The starting design is a 74-residue minibinder that lies against a largely helical surface of a tRNA-specific adenosine deaminase from Oscillospiraceae.

Target sequence: MTETGFVPKARYMMRALELAAQAAAMGEVPVGAVVVQKSTGRIIGEGYNRREADRSPLAHAEIMAIDAASRTLGGWRLLDSALYVTLEPCPMCAGAILHARLEQVVYGTADPKGGAVDSVEQLFTLPYNWTPEVHAGLLQAECAQILRDFFRELRLKKQAEKIARNGISML

Starting design: GDDDEDDEGLTEEEREERRRRRRRYRIWLLAILARRLRRNDDLSPEERADMLRLLRRLARGMDPETVAAFLNSD

Co-folded model of the target and the binder:
Amino acid sequence: MTETGFVPKARYMMRALELAAQAAAMGEVPVGAVVVQKSTGRIIGEGYNRREADRSPLAHAEIMAIDAASRTLGGWRLLDSALYVTLEPCPMCAGAILHARLEQVVYGTADPKGGAVDSVEQLFTLPYNWTPEVHAGLLQAECAQILRDFFRELRLKKQAEKIARNGISML
Amino acid sequence: GDDDEDDEGLTEEEREERRRRRRRYRIWLLAILARRLRRNDDLSPEERADMLRLLRRLARGMDPETVAAFLNSD
Repeated sequence: MTETGFVPKARYMMRALELAAQAAAMGEVPVGAVVVQKSTGRIIGEGYNRREADRSPLAHAEIMAIDAASRTLGGWRLLDSALYVTLEPCPMCAGAILHARLEQVVYGTADPKGGAVDSVEQLFTLPYNWTPEVHAGLLQAECAQILRDFFRELRLKKQAEKIARNGISML
Repeated sequence: GDDDEDDEGLTEEEREERRRRRRRYRIWLLAILARRLRRNDDLSPEERADMLRLLRRLARGMDPETVAAFLNSD
């Protein structure tokens, strides 16, 4: 891992956070992701969580960013590329990372209930035919806070709706 | 305008709520950037310039006094 000399850059995670905020504004769980071509520093794919908007369980930020990057490069191999994502990848997205041949994965905050990198399982330690470098914790506090704030806001909204509905239903 | 394809089919009240949420999250992102810029200890000059450019982009459309407050607040 340390032999490549790769250093995660905060500006890319800030862009991923900006994309997460877009998801939150739409009422989606705020996860954002970018794929960066390392030799140019260019963001070649962006994504944010769109499961409700697209009515698809596949519409995770990582999947959207990987797909966009593949279209940008004109191929399915994303060599010379790093993925930045605000939340630890789930098993589906970890599998996509392996298939895309992404060289580095940088994530912000852990996902204790769904994370496949260092939480529920450690998928990248298994002997698949590809192993990305993993860098955890970049802007971790901010990545965790947007999730906490989103779910607090959602909880408060659902509580207010329940109170209003209970008042109507008592008729 | 500032609406995107995902706002199609929403009532005006729903569109207004989305606009308020977008503004709220923009302000939150600006606060994060300003805090990291003030810490200054772990940013190279290039990183600092990149973050300043991002901060100004997110502040587009905000009054200059508000932007200055984010840049100069302790």

The binder's second helix supplies most of the interface. Its R18, R21 and R22 lie by target A25 and M26, while Y25, W28, L29, I32 and L33 cover a patch that includes target M14, L17, A21 and I146. The first and third helices add salt bridges, from binder D6, D50 and R57 to target R50, R11 and E18, respectively. All structures here are generated by a model, and their effects on binding are computed from those structures, not measured.

## Step 1: I32R

I32R ranks lower than the starting design. The isoleucine, on the second helix, rests against target M14 and E142, whereas the arginine leaves both and leans on Q145. Binder W28 gains a hydrogen bond to target D149, but this apparently cannot make up for losing a compact nonpolar side chain.

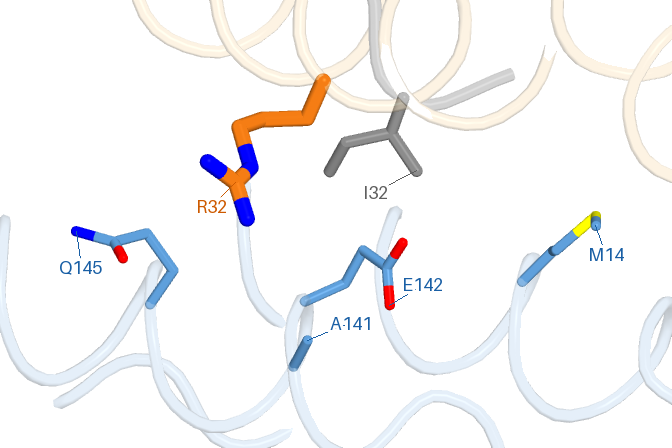
I32R near target M14, E142 and Q145, with the old side chain in gray, the new one in orange and target residues in blue. Here and below, any dashes link polar atoms that lie close in one sampled model; the text counts only contacts that most of the models share.

## Step 2: L29Y

With L29Y, computed binding goes down. The leucine sits against target L17 and E18. Tyrosine keeps E18 but trades L17 for M14, hydrogen bonding to its backbone, and binder E17 ends up near the like-charged target E153. The ring may be too large to settle where leucine does.

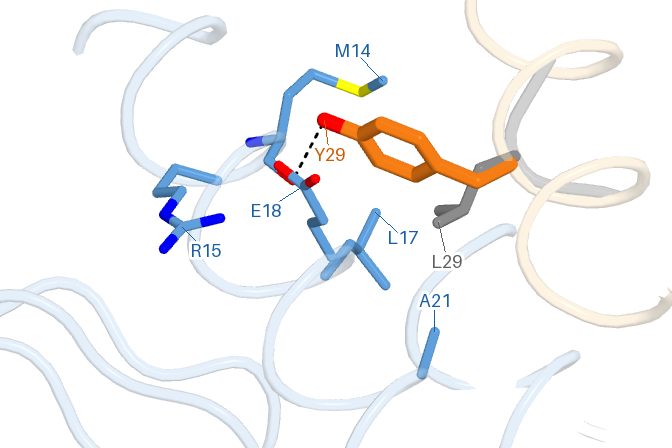
L29Y among target M14, L17, E18 and A21.

## Step 3: L29R

L29R comes out far behind in the prediction. The variant cannot be placed reliably on the target, so there are no new contacts to read. Although target E18 might seem a partner for arginine, a long, charged side chain is probably a poor replacement for leucine against L17.

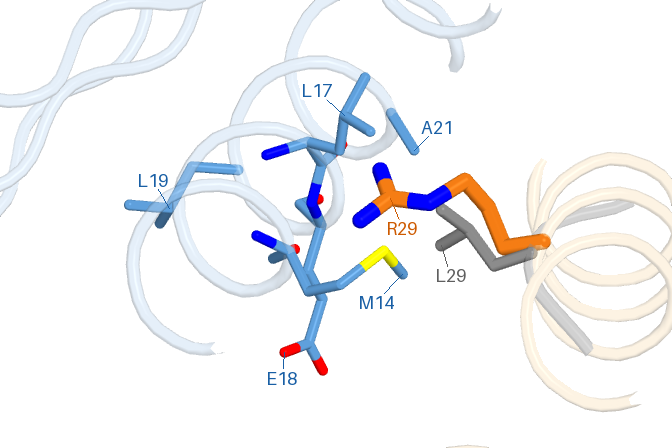
L29R, with the variant laid onto the earlier design's pose, near target L17, E18 and A21.

## Step 4: R57K

R57K leaves the ranking about where it was. On the third helix, lysine reproduces both the arginine's salt bridge to target E18 and its closeness to the positive R15, so either basic residue seems to serve. Binder D6 also gains a hydrogen bond to target Y48. The starting design remains the running best.

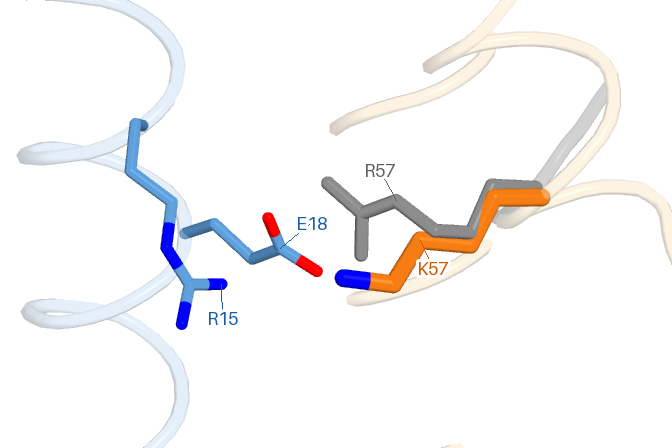
R57K beside target R15 and E18.

## Step 5: D41S

D41S makes no appreciable difference to computed binding. The position is in a binder loop, where neither aspartate nor serine holds a lasting contact with the target.

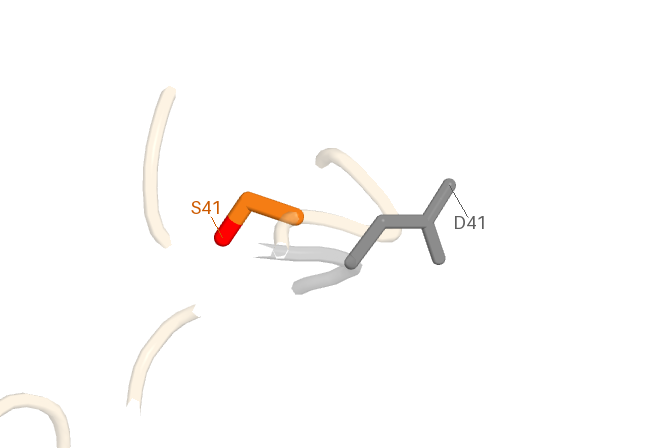
D41S, with the old binder laid onto the new pose and no target residue close enough to draw.

## Step 6: L33N

L33N comes out roughly level in the prediction. The leucine lies against target M14, which the polar asparagine only grazes. That nonpolar contact seems to contribute little.

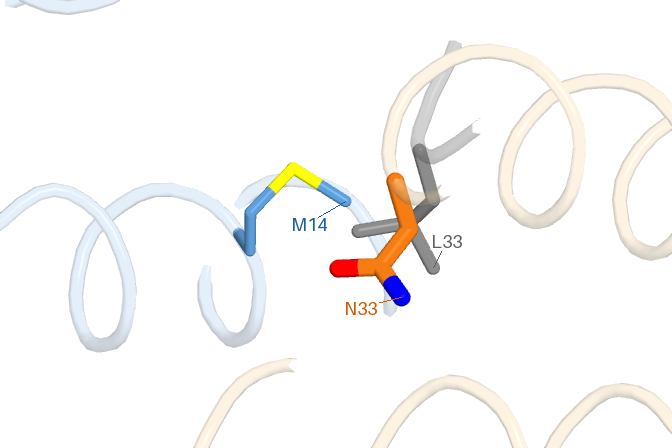
L33N next to target M14.

## Step 7: L29V

L29V is expected to hurt binding greatly. Leucine's contacts with target L17 and E18 give way to an uncertain placement of the whole binder. Valine is nonpolar too, but it is shorter and branches close to the backbone, which suits a helix less well. Taken with tyrosine and arginine, this suggests that the site depends on leucine's reach and shape as well as its hydrophobicity.

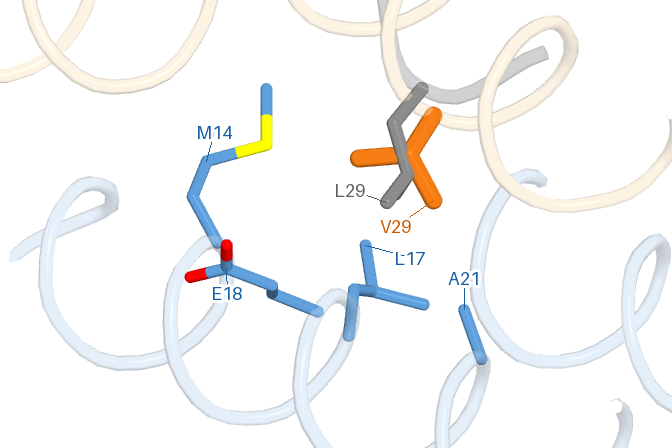
L29V near target M14, L17, E18 and A21.

## Step 8: D6E

D6E is computed to be about neutral. Like aspartate, glutamate on the first helix touches target M26 and forms a salt bridge with R50. The charge pair evidently tolerates an extra methylene group.

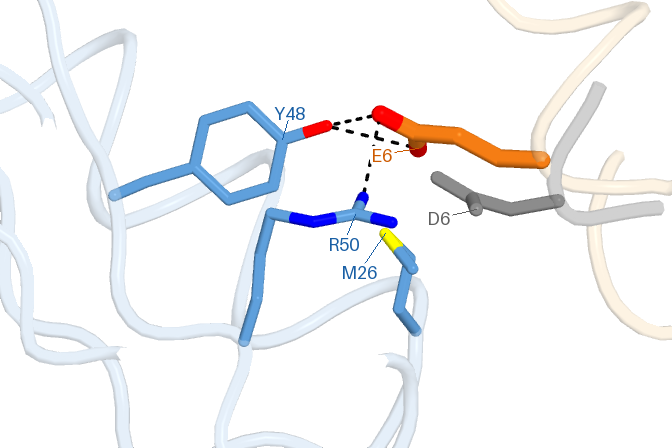
D6E with target M26, Y48 and R50.

## Step 9: R18W

R18W ranks about level with the running best. The arginine lies along target M26, while the tryptophan merely brushes it. Elsewhere, binder D6 loses its own contact with M26 and W28 gains a hydrogen bond to target D149. The large ring finds little to cover here.

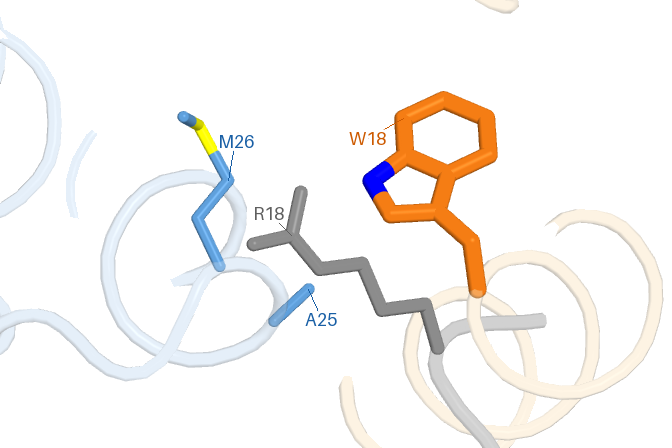
R18W beside target A25 and M26.

## Step 10: R18I

With R18I, computed binding hardly moves. Isoleucine keeps the arginine's contact with target M26, though binder D6 again loses it. Since three very different side chains fare alike, position 18 appears permissive.

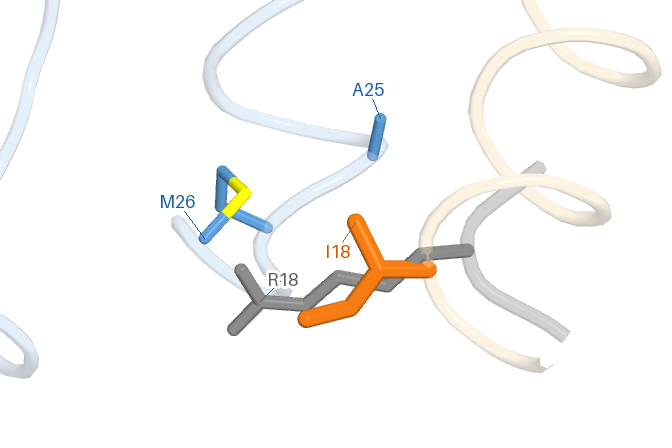
R18I alongside target A25 and M26.

## Step 11: R21M

R21M ranks higher and becomes the running best. The arginine, on the second helix, touches target A25 and hydrogen bonds to its backbone. Methionine gives up that bond but keeps the contact, and an uncharged, flexible side chain plausibly suits the alanine's nonpolar surface better. Binder D6 also gains a hydrogen bond to target Y48, but the same bond appeared with R57K to no benefit, so it is a doubtful explanation.

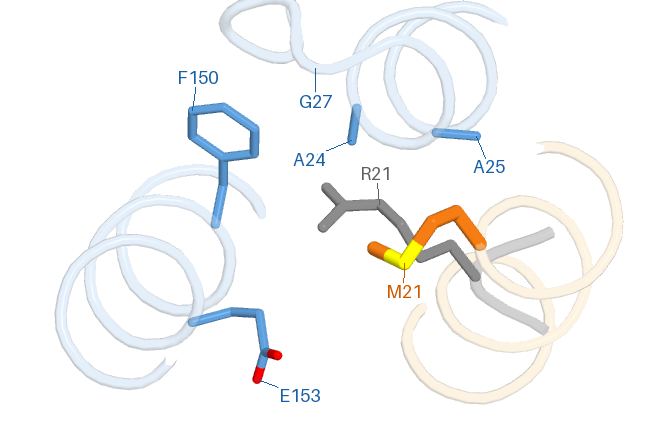
R21M near target A24, A25, F150 and E153.

## Step 12: W28N

Added to R21M, W28N is computed to be favorable, and the running best now carries both. In the R21M design, the tryptophan lies against target D149 and E153, which asparagine only just reaches. Binder R57 is also no longer close to the like-charged target R15. A bulky aromatic ring may be a poor match for this acidic surface, although the contacts alone do not settle why a smaller footprint is preferred.

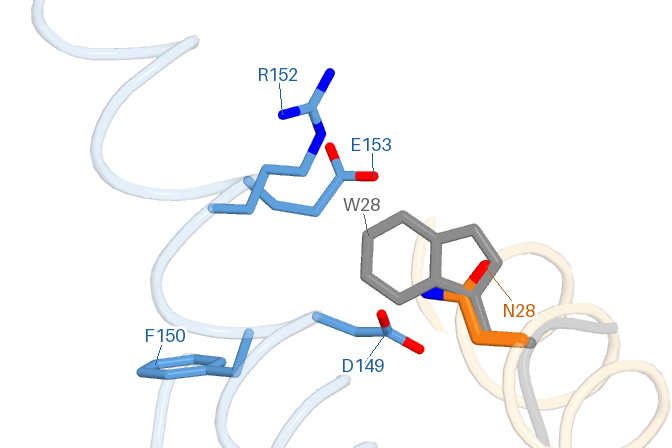
W28N facing target D149, F150, R152 and E153.

## Step 13: I32Q

I32Q sends computed binding sharply down. In the running best, the isoleucine nestles against target E142, Q145 and I146. Glutamine keeps the polar neighbors but loses the hydrophobic I146. As with arginine earlier, the likely cost is putting a polar group where the target favors nonpolar packing.

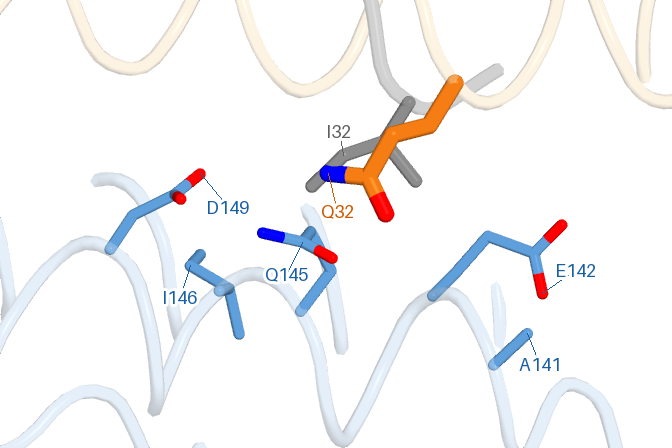
I32Q among target E142, Q145, I146 and D149.

## Step 14: N28R

N28R neither gains nor loses much in the ranking. Arginine makes fuller contact with target D149 and E153 than asparagine does and forms a salt bridge with E153, but it also approaches the positive R152. The attraction and repulsion may cancel. The running best keeps N28.

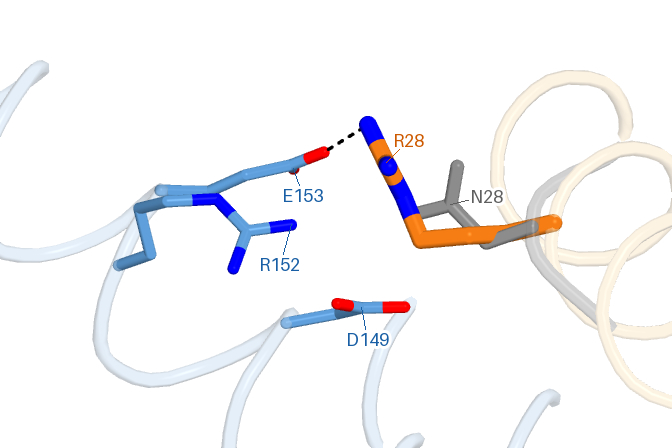
N28R with target D149, R152 and E153.

## Step 15: L33F

L33F is expected to have little effect. By this point the leucine has no persistent contact with the target, and phenylalanine reaches M14, L17 and L139. The contacts do not explain why this added packing brings no gain, but the result echoes the position's tolerance of asparagine.

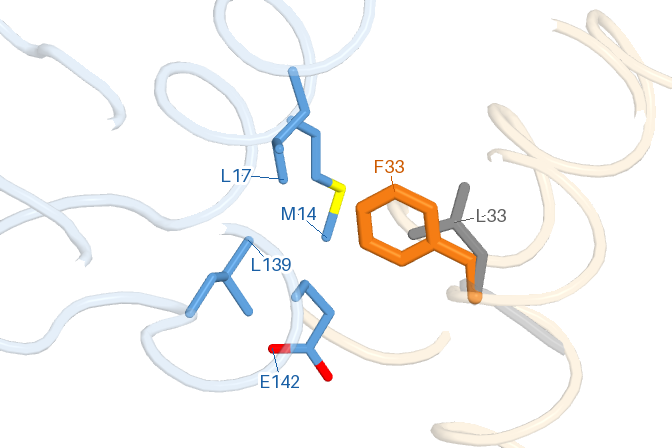
L33F near target M14, L17, L139 and E142.

## Step 16: N28L

N28L comes out about even with the running best. Leucine rests on target I146 and D149, in place of asparagine's light touch on D149 and E153. Binder R24 gains a salt bridge to target D149 while nearing R152, and binder Y25 exchanges target F150 for A21. With asparagine, arginine and leucine all comparable, the earlier gain here probably came from removing tryptophan.

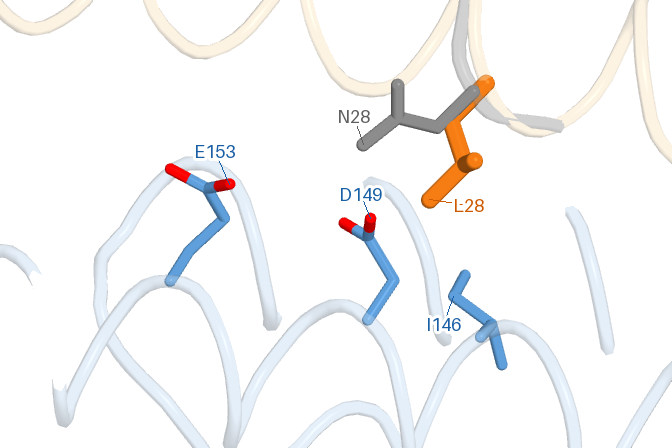
N28L beside target I146, D149 and E153.

## Step 17: R24K

Computed binding is essentially unchanged by R24K. Lysine preserves the arginine's salt bridge to target E153 and also lies against that residue. Binder Y25 gains contact with target A25 and N28 hydrogen bonds to D149, while a salt bridge between binder E46 and target R11 is lost. Either positive side chain seems adequate.

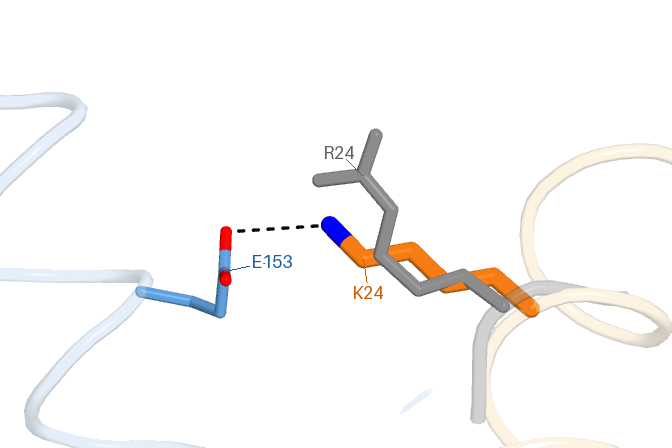
R24K opposite target E153.

## Step 18: D3E

D3E ranks much the same as the running best. The aspartate, near the binder's N-terminus, hydrogen bonds to target Q22, whereas glutamate makes no consistent contact. That bond appears dispensable.

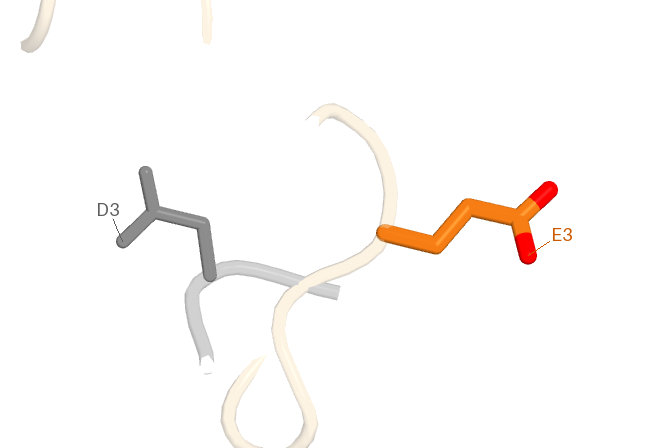
D3E, with the old binder laid onto the new pose and no target residue near enough to show.

## The final design and the target's preferences

The best design overall is R21M/W28N. It ranks far higher than the starting design, and its interface is predicted with confidence.

Final design: GDDDEDDEGLTEEEREERRRMRRRYRINLLAILARRLRRNDDLSPEERADMLRLLRRLARGMDPETVAAFLNSD

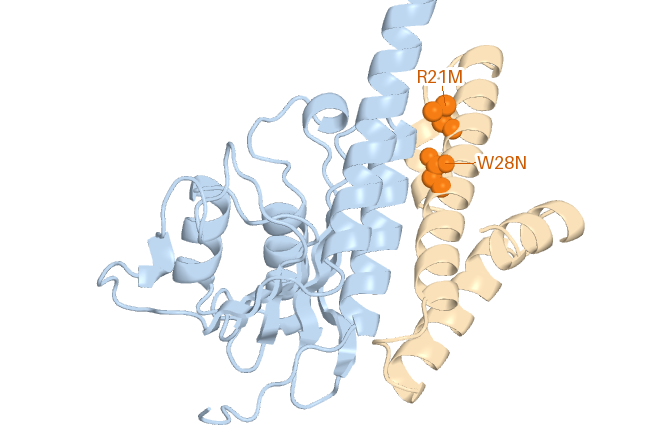
The whole final complex, with the target in pale blue, the binder in pale orange and the side chains changed by R21M/W28N as orange spheres.

The predictions favor a second helix anchored by nonpolar side chains of the right shape. Binder L29, against target L17 and E18, and I32, against E142, Q145 and I146, are the most sensitive positions tried. Tyrosine, arginine and valine at 29, and arginine and glutamine at 32, all lower computed binding and are best avoided. Methionine is favored over arginine at 21, beside target A25. At 28, near the acidic D149 and E153, asparagine, arginine and leucine do about equally well, and tryptophan is the one to avoid.

Around this core, binder D6, R24 and R57 pair with target R50, E153 and E18, respectively. Each accepts a substitution of the same charge, though removing those charges was not tested. Binder Y25, against target A24 and F150, and M51 and L54, against M14, also form part of the modelled interface but were never varied. Positions 3, 18, 33 and 41 tolerate the substitutions tried. On this target, the predictions favor preserving the fit at 29 and 32 over simply adding contacts.